The target was a DUF2283 domain-containing protein from Cyanophyceae.

Target sequence: MDNLKIYHDQQAKTLTIWFDDPQKEFLVDEVEENLSLIKDQQGNIIGIERLNYLGTKLDASKVEFVDF

Starting minibinder sequence: SLSPEARRLIQEAVERAAQTDDPDEIERIFAELLAELNRRGFKVHRHEFALAVRQAPAYQQNPRLQEIINELIRRIRFNSKGGKARILQ

Computed backbone of the complex, before any changes:
């Protein structure tokens, strides 16, 4: 089952969105000061990470799903 | 997942950090920790690191330490340049 996972660390102010299994993390590519791409061993992007993310605690009510 | 040895190293660093009020000394303790994790080839994900730190009783009991450490965690880059963890200035 492929779930979109959101890891929010409100204390350290980090947010990671995973498109694949976090255990596949091999390399983190720092594309900007507060934005990184998480890659597996094959170079596929399996997540994105924002630093200095100041959002409040997340829950399902704060996520909007839009299909088109 | 986080190896028992990597977890032990992280929690020992937190215990050492709890023995000082100096933010610069706490940063040096964490820099030494990251260097040791790198030297031993431990691959530690951001969320695993943060959770291991926060499971240490010394962290849980000390709000000042929590402030300093969370600022440091935000500045750590995991598995980046050369596959290593480092503190960004």
């Amino acid at each position: 089952m492929d779930n979109l996972k959101i890891y929010h660390d409100q204390q350290a102010k980090t947010l990671t969105i995973w498109f694949d299994d976090p255990q596949k993390e091999f390399l983190v590519d720092e594309v900007e000061e507060n934005l990184s791409l998480i890659k597996d061993q094959q170079g596929n992007i399996i997540g994105i990470e924002r630093l200095n993310y100041l959002g409040t605690k997340l829950d399902a009510s704060k996520v909007e799903f839009v299909d088109f | 997942s986080l190896s028992p040895e990597a977890r032990r190293l992280i929690q020992e660093a937190v215990e050492r950090a709890a023995q000082t009020d100096d933010p610069d000394e706490i940063e040096r303790i964490f820099a030494e920790l990251l260097a040791e994790l790198n030297r031993r080839g431990f691959k530690v994900h951001r969320h695993e690191f943060a959770l291991a730190v926060r499971q240490a009783p010394a962290y849980q009991q000390n709000p000042r330490l929590q402030e300093i450490i969370n600022e440091l965690i935000r500045r750590i880059r995991f598995n980046s340049k050369g596959g290593k963890a480092r503190i960004l200035q």

All structures here were modeled, and every effect on binding is a prediction drawn from them, not a measurement.

The first mutant carried p.Asn70Tyr. Asn70, in binder helix 5, had packed against target Gln11 and hydrogen-bonded to it. This mutant was predicted to fall far short of the starting design, which remained the current lead. No reliable complex emerged. A bulky aromatic ring probably could not reproduce the close polar fit of the small amide.

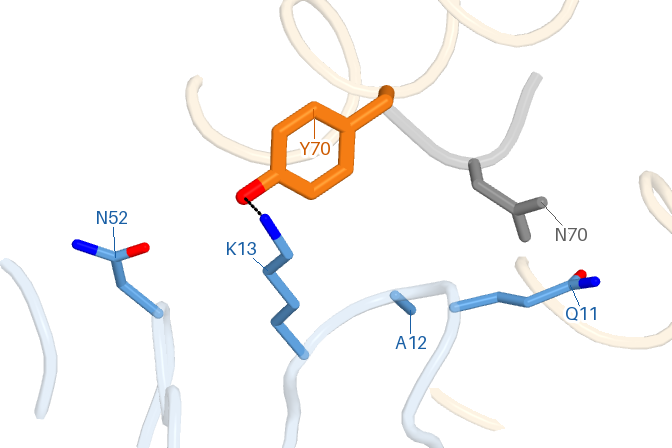
Close-up of p.Asn70Tyr near target Gln11, Ala12, Lys13 and Asn52, with the old side chain gray, the new one orange and target residues blue. The close-ups each come from a single predicted structure, whose polar contacts are dashed; some don't hold up in repeat predictions, and the text doesn't count them.

In p.Asn38Glu+p.His45Leu, Asn38 of binder helix 2 had made no lasting target contact, while loop residue His45 had packed on and hydrogen-bonded to target Glu25. The mutant was predicted to engage the target more strongly and became the current lead. Glu38 stayed out of contact, but Leu45 spread across target Pro22, Gln23 and Glu25. Binder Glu48 gained a hydrogen bond to target Gln23, while binder Ser80 and Arg77 lost their holds on target Glu30 and Glu33, respectively. Broader nonpolar packing plausibly helped, although neither mutation was tested alone.

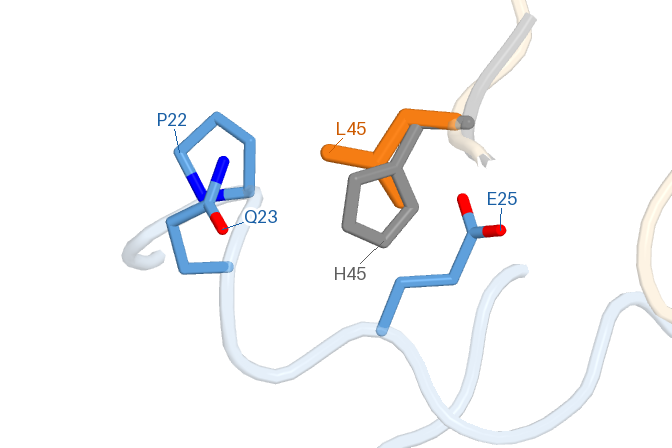
Close-up of p.His45Leu with target Pro22, Gln23 and Glu25.

The mutation p.Arg77Phe replaced a loop arginine that had packed on target Glu30 and Leu51, formed a salt bridge with Glu30 and hydrogen-bonded to Asn34. It was a large predicted setback for binding. Phe77 lay against target Val28, Glu30 and Leu51 but made no polar bonds, and binder Arg46 and Arg74 lost some packing. Nonpolar contact, even with small gains elsewhere, apparently could not replace the charge pair.

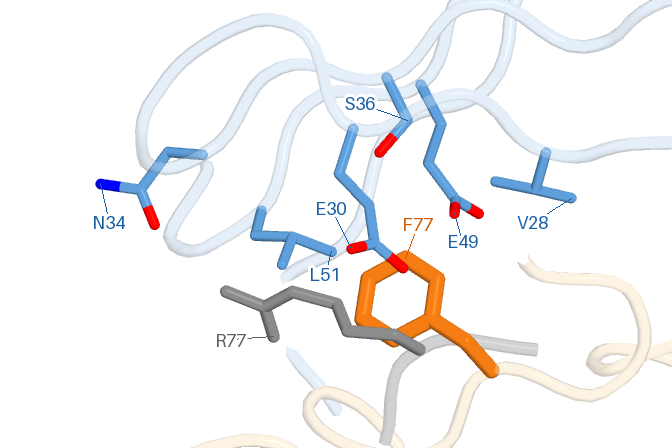
Close-up of p.Arg77Phe with target Val28, Glu30, Asn34, Ser36, Glu49 and Leu51.

The next mutant was p.Leu45Phe+p.Arg54Tyr. Leu45 had covered target Pro22, Gln23 and Glu25, and Arg54, in binder helix 3, had formed a salt bridge with target Asp9 and packed on Gln11. The binder carrying both was predicted to underperform the current lead by a wide margin. It could not be placed reliably on the target. Tyrosine cannot form the salt bridge, and phenylalanine may have crowded its site, but the effects were inseparable.

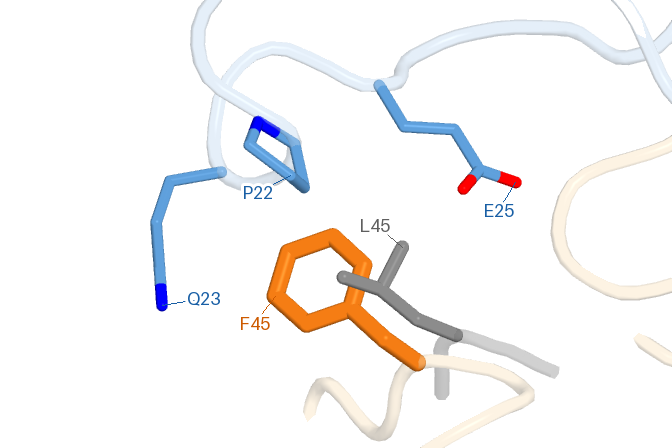
Close-up of p.Leu45Phe with target Pro22, Gln23 and Glu25.

With p.Arg54Glu, the binder's partner for target Asp9 and Gln11 changed alone. This mutant was predicted to engage the target far less strongly than the current lead. Its binding mode was uncertain. Reversing the charge presumably turned attraction to target Asp9 into repulsion.

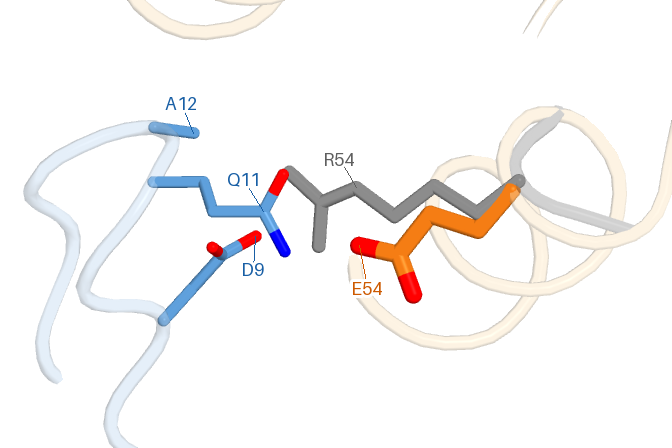
Close-up of p.Arg54Glu, overlaid on the earlier design's pose, with target Asp9, Gln11 and Ala12.

The mutation p.Arg77Thr shortened the binder side chain that had reached target Glu30, Asn34 and Leu51. In the prediction, it was a setback for binding, though a milder one than phenylalanine. Thr77 made no persistent target contact, and binder Leu45 slipped off target Gln23. Both replacements removed the salt bridge, which suggested that it mattered; the contacts did not explain why threonine cost less.

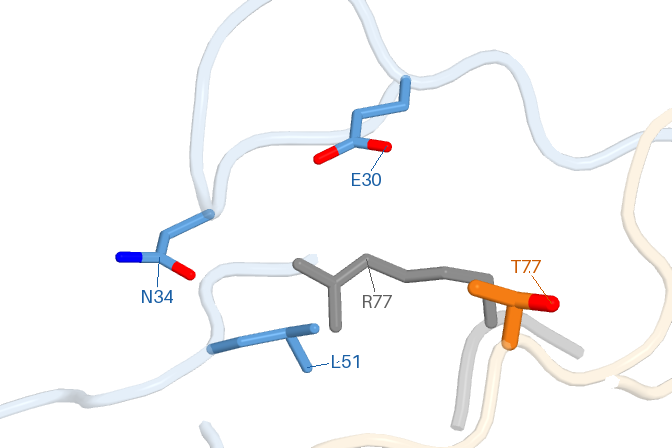
Close-up of p.Arg77Thr with target Glu30, Asn34 and Leu51.

In p.Glu48Tyr+p.Arg54Lys, both mutations lay in binder helix 3, where Glu48 had hydrogen-bonded to target Gln23 and Arg54 had paired with target Asp9. The resulting binder was predicted to perform far below the current lead. The modeling gave no dependable arrangement. Lysine kept the positive charge but lacked arginine's reach and flat, multiply bonding tip. That may have mattered, though Tyr48 could equally have been responsible.

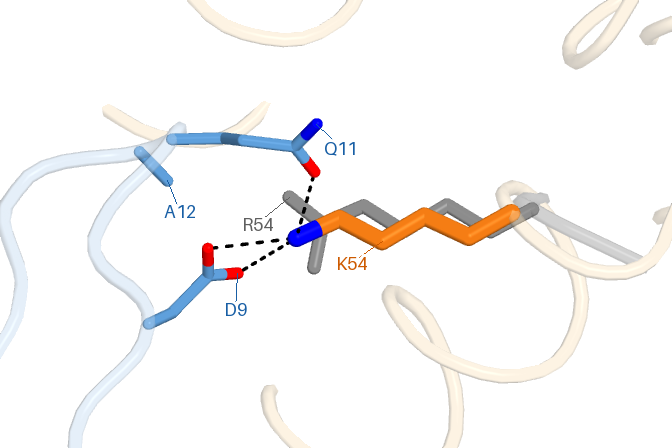
Close-up of p.Arg54Lys with target Asp9, Gln11 and Ala12.

The mutant p.Ala50Pro+p.Arg77Ala altered a helix 3 alanine that had only grazed target Asp9, along with the arginine bridging to target Glu30. Its predicted engagement of the target was much weaker than that of the current lead. No trustworthy complex was obtained. Proline may have distorted the helix, and alanine could not supply the salt bridge; either might have sufficed.

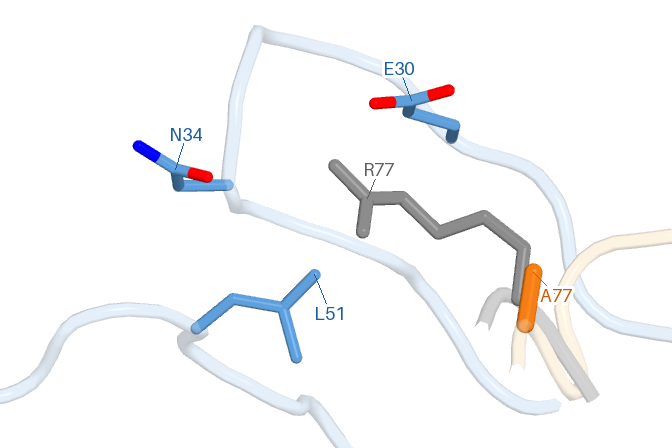
Close-up of p.Arg77Ala with target Glu30, Asn34 and Leu51.

Next came p.Arg54Val+p.Arg74Ile. Arg54 had paired with target Asp9, while Arg74, in binder helix 5, had packed on target Ala12, Lys13 and Asn52, its charge close to that of Lys13. Together the mutations were a severe predicted setback. The binder's position was left unresolved. Losing the Asp9 salt bridge could have accounted for this, so little was learned about isoleucine at position 74.

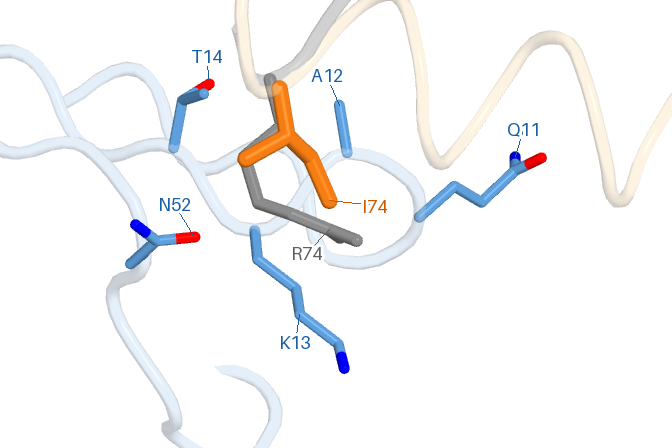
Close-up of p.Arg74Ile, overlaid on the earlier design's pose, with target Gln11, Ala12, Lys13, Thr14 and Asn52.

The mutation p.Arg46Leu removed a helix 3 arginine that had packed on target Thr14 and Glu49 and formed a salt bridge with the latter. The binder carrying it was predicted to underperform the current lead greatly. Leu46 merely brushed target Glu49. Binder Arg77 also lost its salt bridge to target Glu30, and binder Arg74 its packing on target Asn52. Arg46 thus seemed both to match an acidic site and to steady nearby contacts.

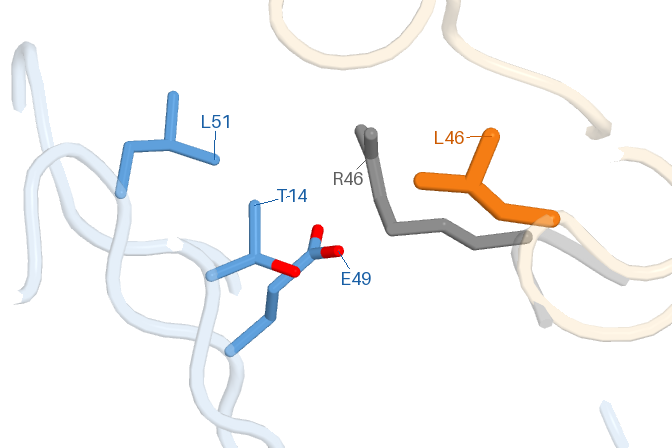
Close-up of p.Arg46Leu with target Thr14, Glu49 and Leu51.

With p.Arg54Gln, a neutral amide replaced the arginine facing target Asp9 and Gln11. The mutant was predicted to engage the target far more weakly than the current lead. It had no well-defined docked position. Because glutamine brought no negative charge, repulsion alone was unlikely to explain the earlier glutamate result. The site appeared to need arginine's charge, its reach or both.

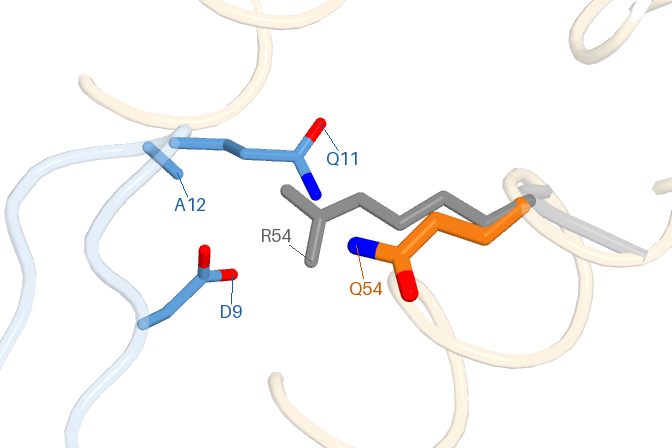
Close-up of p.Arg54Gln, overlaid on the earlier design's pose, with target Asp9, Gln11 and Ala12.

In p.Ser1Pro+p.Phe42Tyr, the binder's N-terminal serine had made a backbone hydrogen bond to target Gln23, whereas loop residue Phe42 had no regular target contact. The pair was a predicted improvement for binding, and this mutant became the current lead. Pro1 packed against target Gln23, and Tyr42 remained outside the interface. The proline ring may have offered a better packing surface, but an indirect contribution from tyrosine could not be excluded.

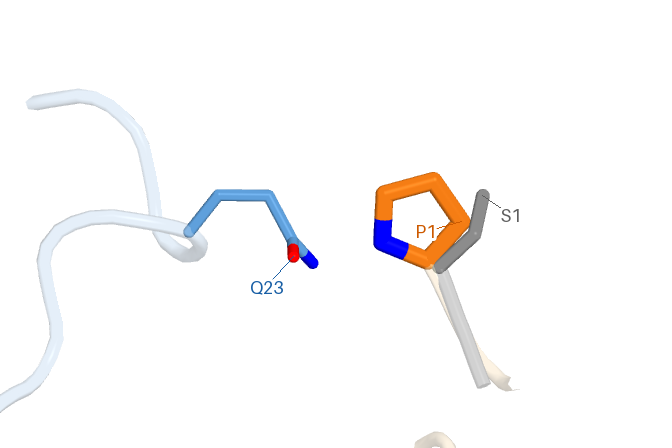
Close-up of p.Ser1Pro with target Gln23.

The mutant p.Lys43Arg+p.Lys81Arg exchanged two binder loop lysines. Lys43 had hydrogen-bonded to the backbone of target Glu25, and Lys81 had scarcely reached target Leu27. This binder was predicted to roughly match the current lead, which was retained. Arg43 bonded instead to the backbone of target Phe26 and packed on that residue, while Arg81 remained marginal. Either long, basic side chain seemed able to find a backbone partner from position 43.

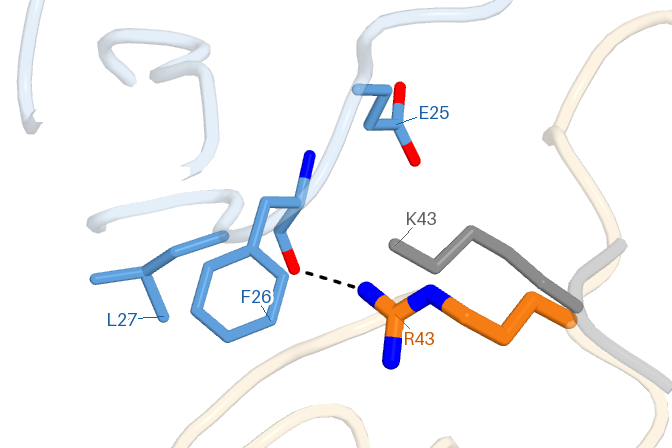
Close-up of p.Lys43Arg with target Glu25, Phe26 and Leu27.

In p.Leu45Val+p.Asn70Asp, the binder's leucine had rested on target Pro22, Gln23 and Glu25, and its asparagine had hydrogen-bonded to target Gln11. Predicted engagement of the target was far weaker than for the current lead. Val45 touched target Trp18 and Glu25 but no longer Pro22 or Gln23. Asp70 still packed on target Gln11, without the hydrogen bond. Shorter reach at one site and loss of an amide donor at the other may both have contributed.

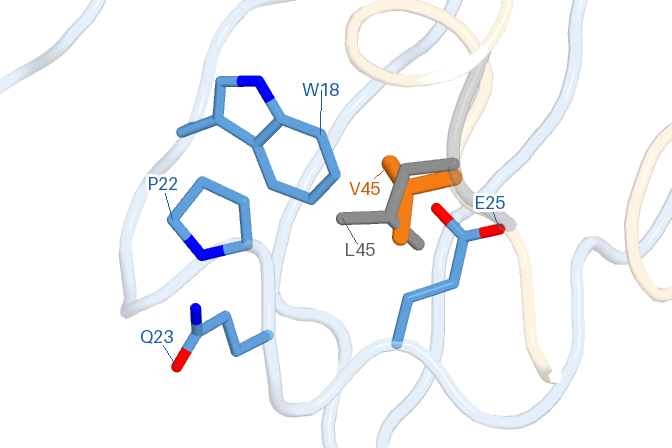
Close-up of p.Leu45Val with target Trp18, Pro22, Gln23 and Glu25.

The pair p.Ala50His+p.Lys81Leu changed binder residues that had made only glancing contact, with target Asp9 and Leu27 respectively. It was a major predicted setback for binding. No convincing complex was modeled. Such faint contacts did not explain the loss, although histidine may have been too large for the space beside target Asp9.

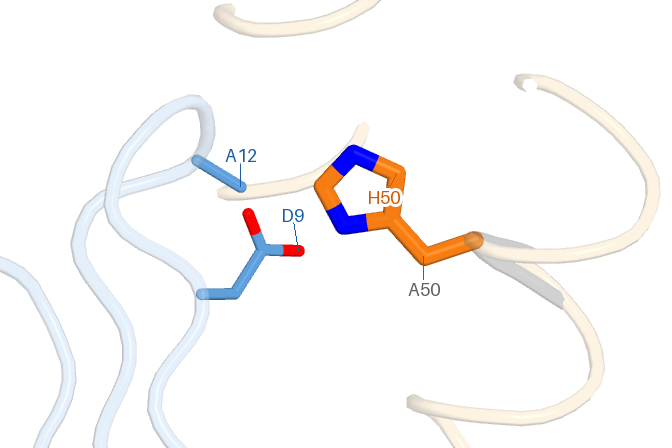
Close-up of p.Ala50His, overlaid on the earlier design's pose, with target Asp9 and Ala12.

The mutation p.Arg74Gln replaced the helix 5 arginine that had packed on target Ala12, Lys13 and Asn52, close to the lysine's positive charge. The binder carrying it was predicted to outperform the current lead and took its place. Gln74 hydrogen-bonded to the backbone of target Ala12 and packed on Leu51 and Asn52. Binder Lys43 also gained a bond to the backbone of target Gln23. The neutral amide probably relieved repulsion while fitting the site well.

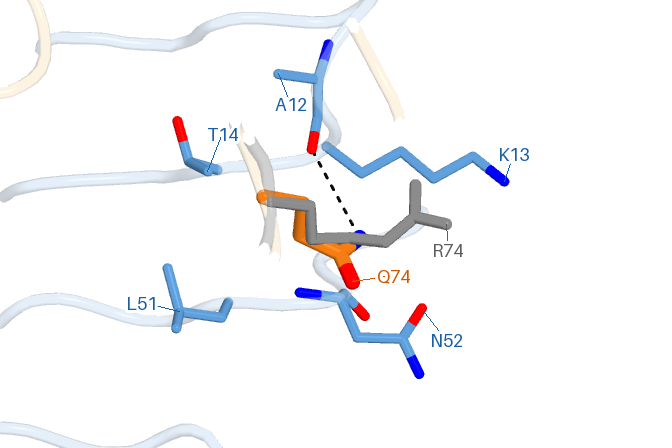
Close-up of p.Arg74Gln with target Ala12, Lys13, Thr14, Leu51 and Asn52.

With p.Gln74Asp, an acid replaced the glutamine that had touched target Ala12, Leu51 and Asn52. This mutant was predicted to engage the target less strongly than the current lead. Asp74 hydrogen-bonded to the backbone of target Asn52, but it gave up glutamine's contacts and formed no salt bridge with target Lys13. Binder Arg46 picked up packing on target Leu51. Glutamine's length and hydrogen-bond donor apparently counted for more than an opposite charge.

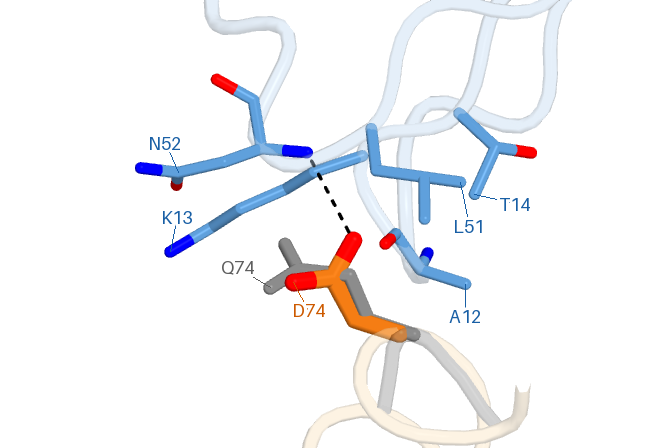
Close-up of p.Gln74Asp with target Ala12, Lys13, Thr14, Leu51 and Asn52.

The mutant p.Leu45Asn+p.Gln74Arg changed the leucine lying on target Pro22, Gln23 and Glu25 and the glutamine bonded to target Ala12. The combination was a large predicted setback. Asn45 packed only on target Glu25, and Arg74 again sat near target Lys13, although it hydrogen-bonded to Asn52. Binder Glu48 lost its bond to target Gln23, binder Lys43 shifted to target Phe26, and binder His47 bonded to target Thr16. Renewed repulsion and reduced packing probably both contributed.

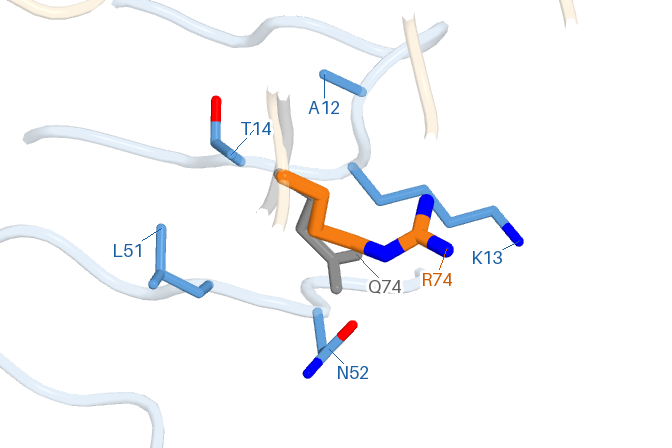
Close-up of p.Gln74Arg with target Ala12, Lys13, Thr14, Leu51 and Asn52.

The best design overall carried p.Ser1Pro+p.Asn38Glu+p.Phe42Tyr+p.His45Leu+p.Arg74Gln. It had a confidently modeled interface and was predicted to bind far better than the starting design.

Final sequence: PLSPEARRLIQEAVERAAQTDDPDEIERIFAELLAELERRGYKVLRHEFALAVRQAPAYQQNPRLQEIINELIQRIRFNSKGGKARILQ

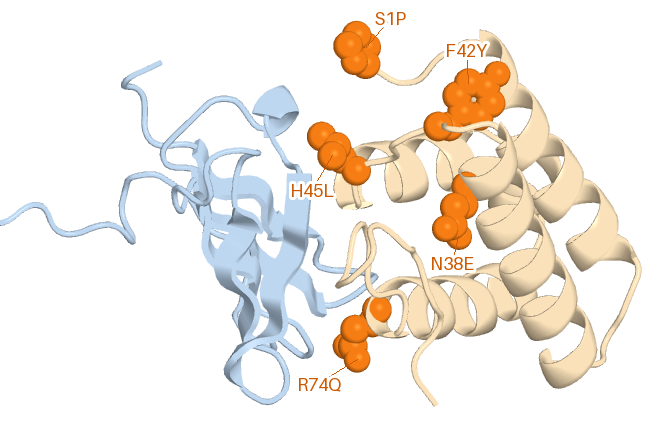
The whole final complex, with the target pale blue, the binder pale orange and the side chains that differ from the start as orange spheres.

The predictions favored binder arginines at positions 46, 54 and 77, paired with target Glu49, Asp9 and Glu30, respectively. Beside target Lys13, they preferred neutral glutamine at binder position 74 to arginine or aspartate. They also favored asparagine at position 70 for bonding to target Gln11 and, on evidence from paired mutations, leucine at 45 and proline at 1 for packing around target Gln23. Position 43 accepted lysine or arginine. Binder His47, Tyr59, Ile73 and Asn79 held target Tyr7, Gln11, Ala12 and the Glu25 and Val28 region, respectively, but were never varied. The predictions argued against replacing the salt-bridging arginines or placing an aromatic ring at position 70 and, less certainly, against changing Glu48 or Ala50 or straying from leucine at position 45.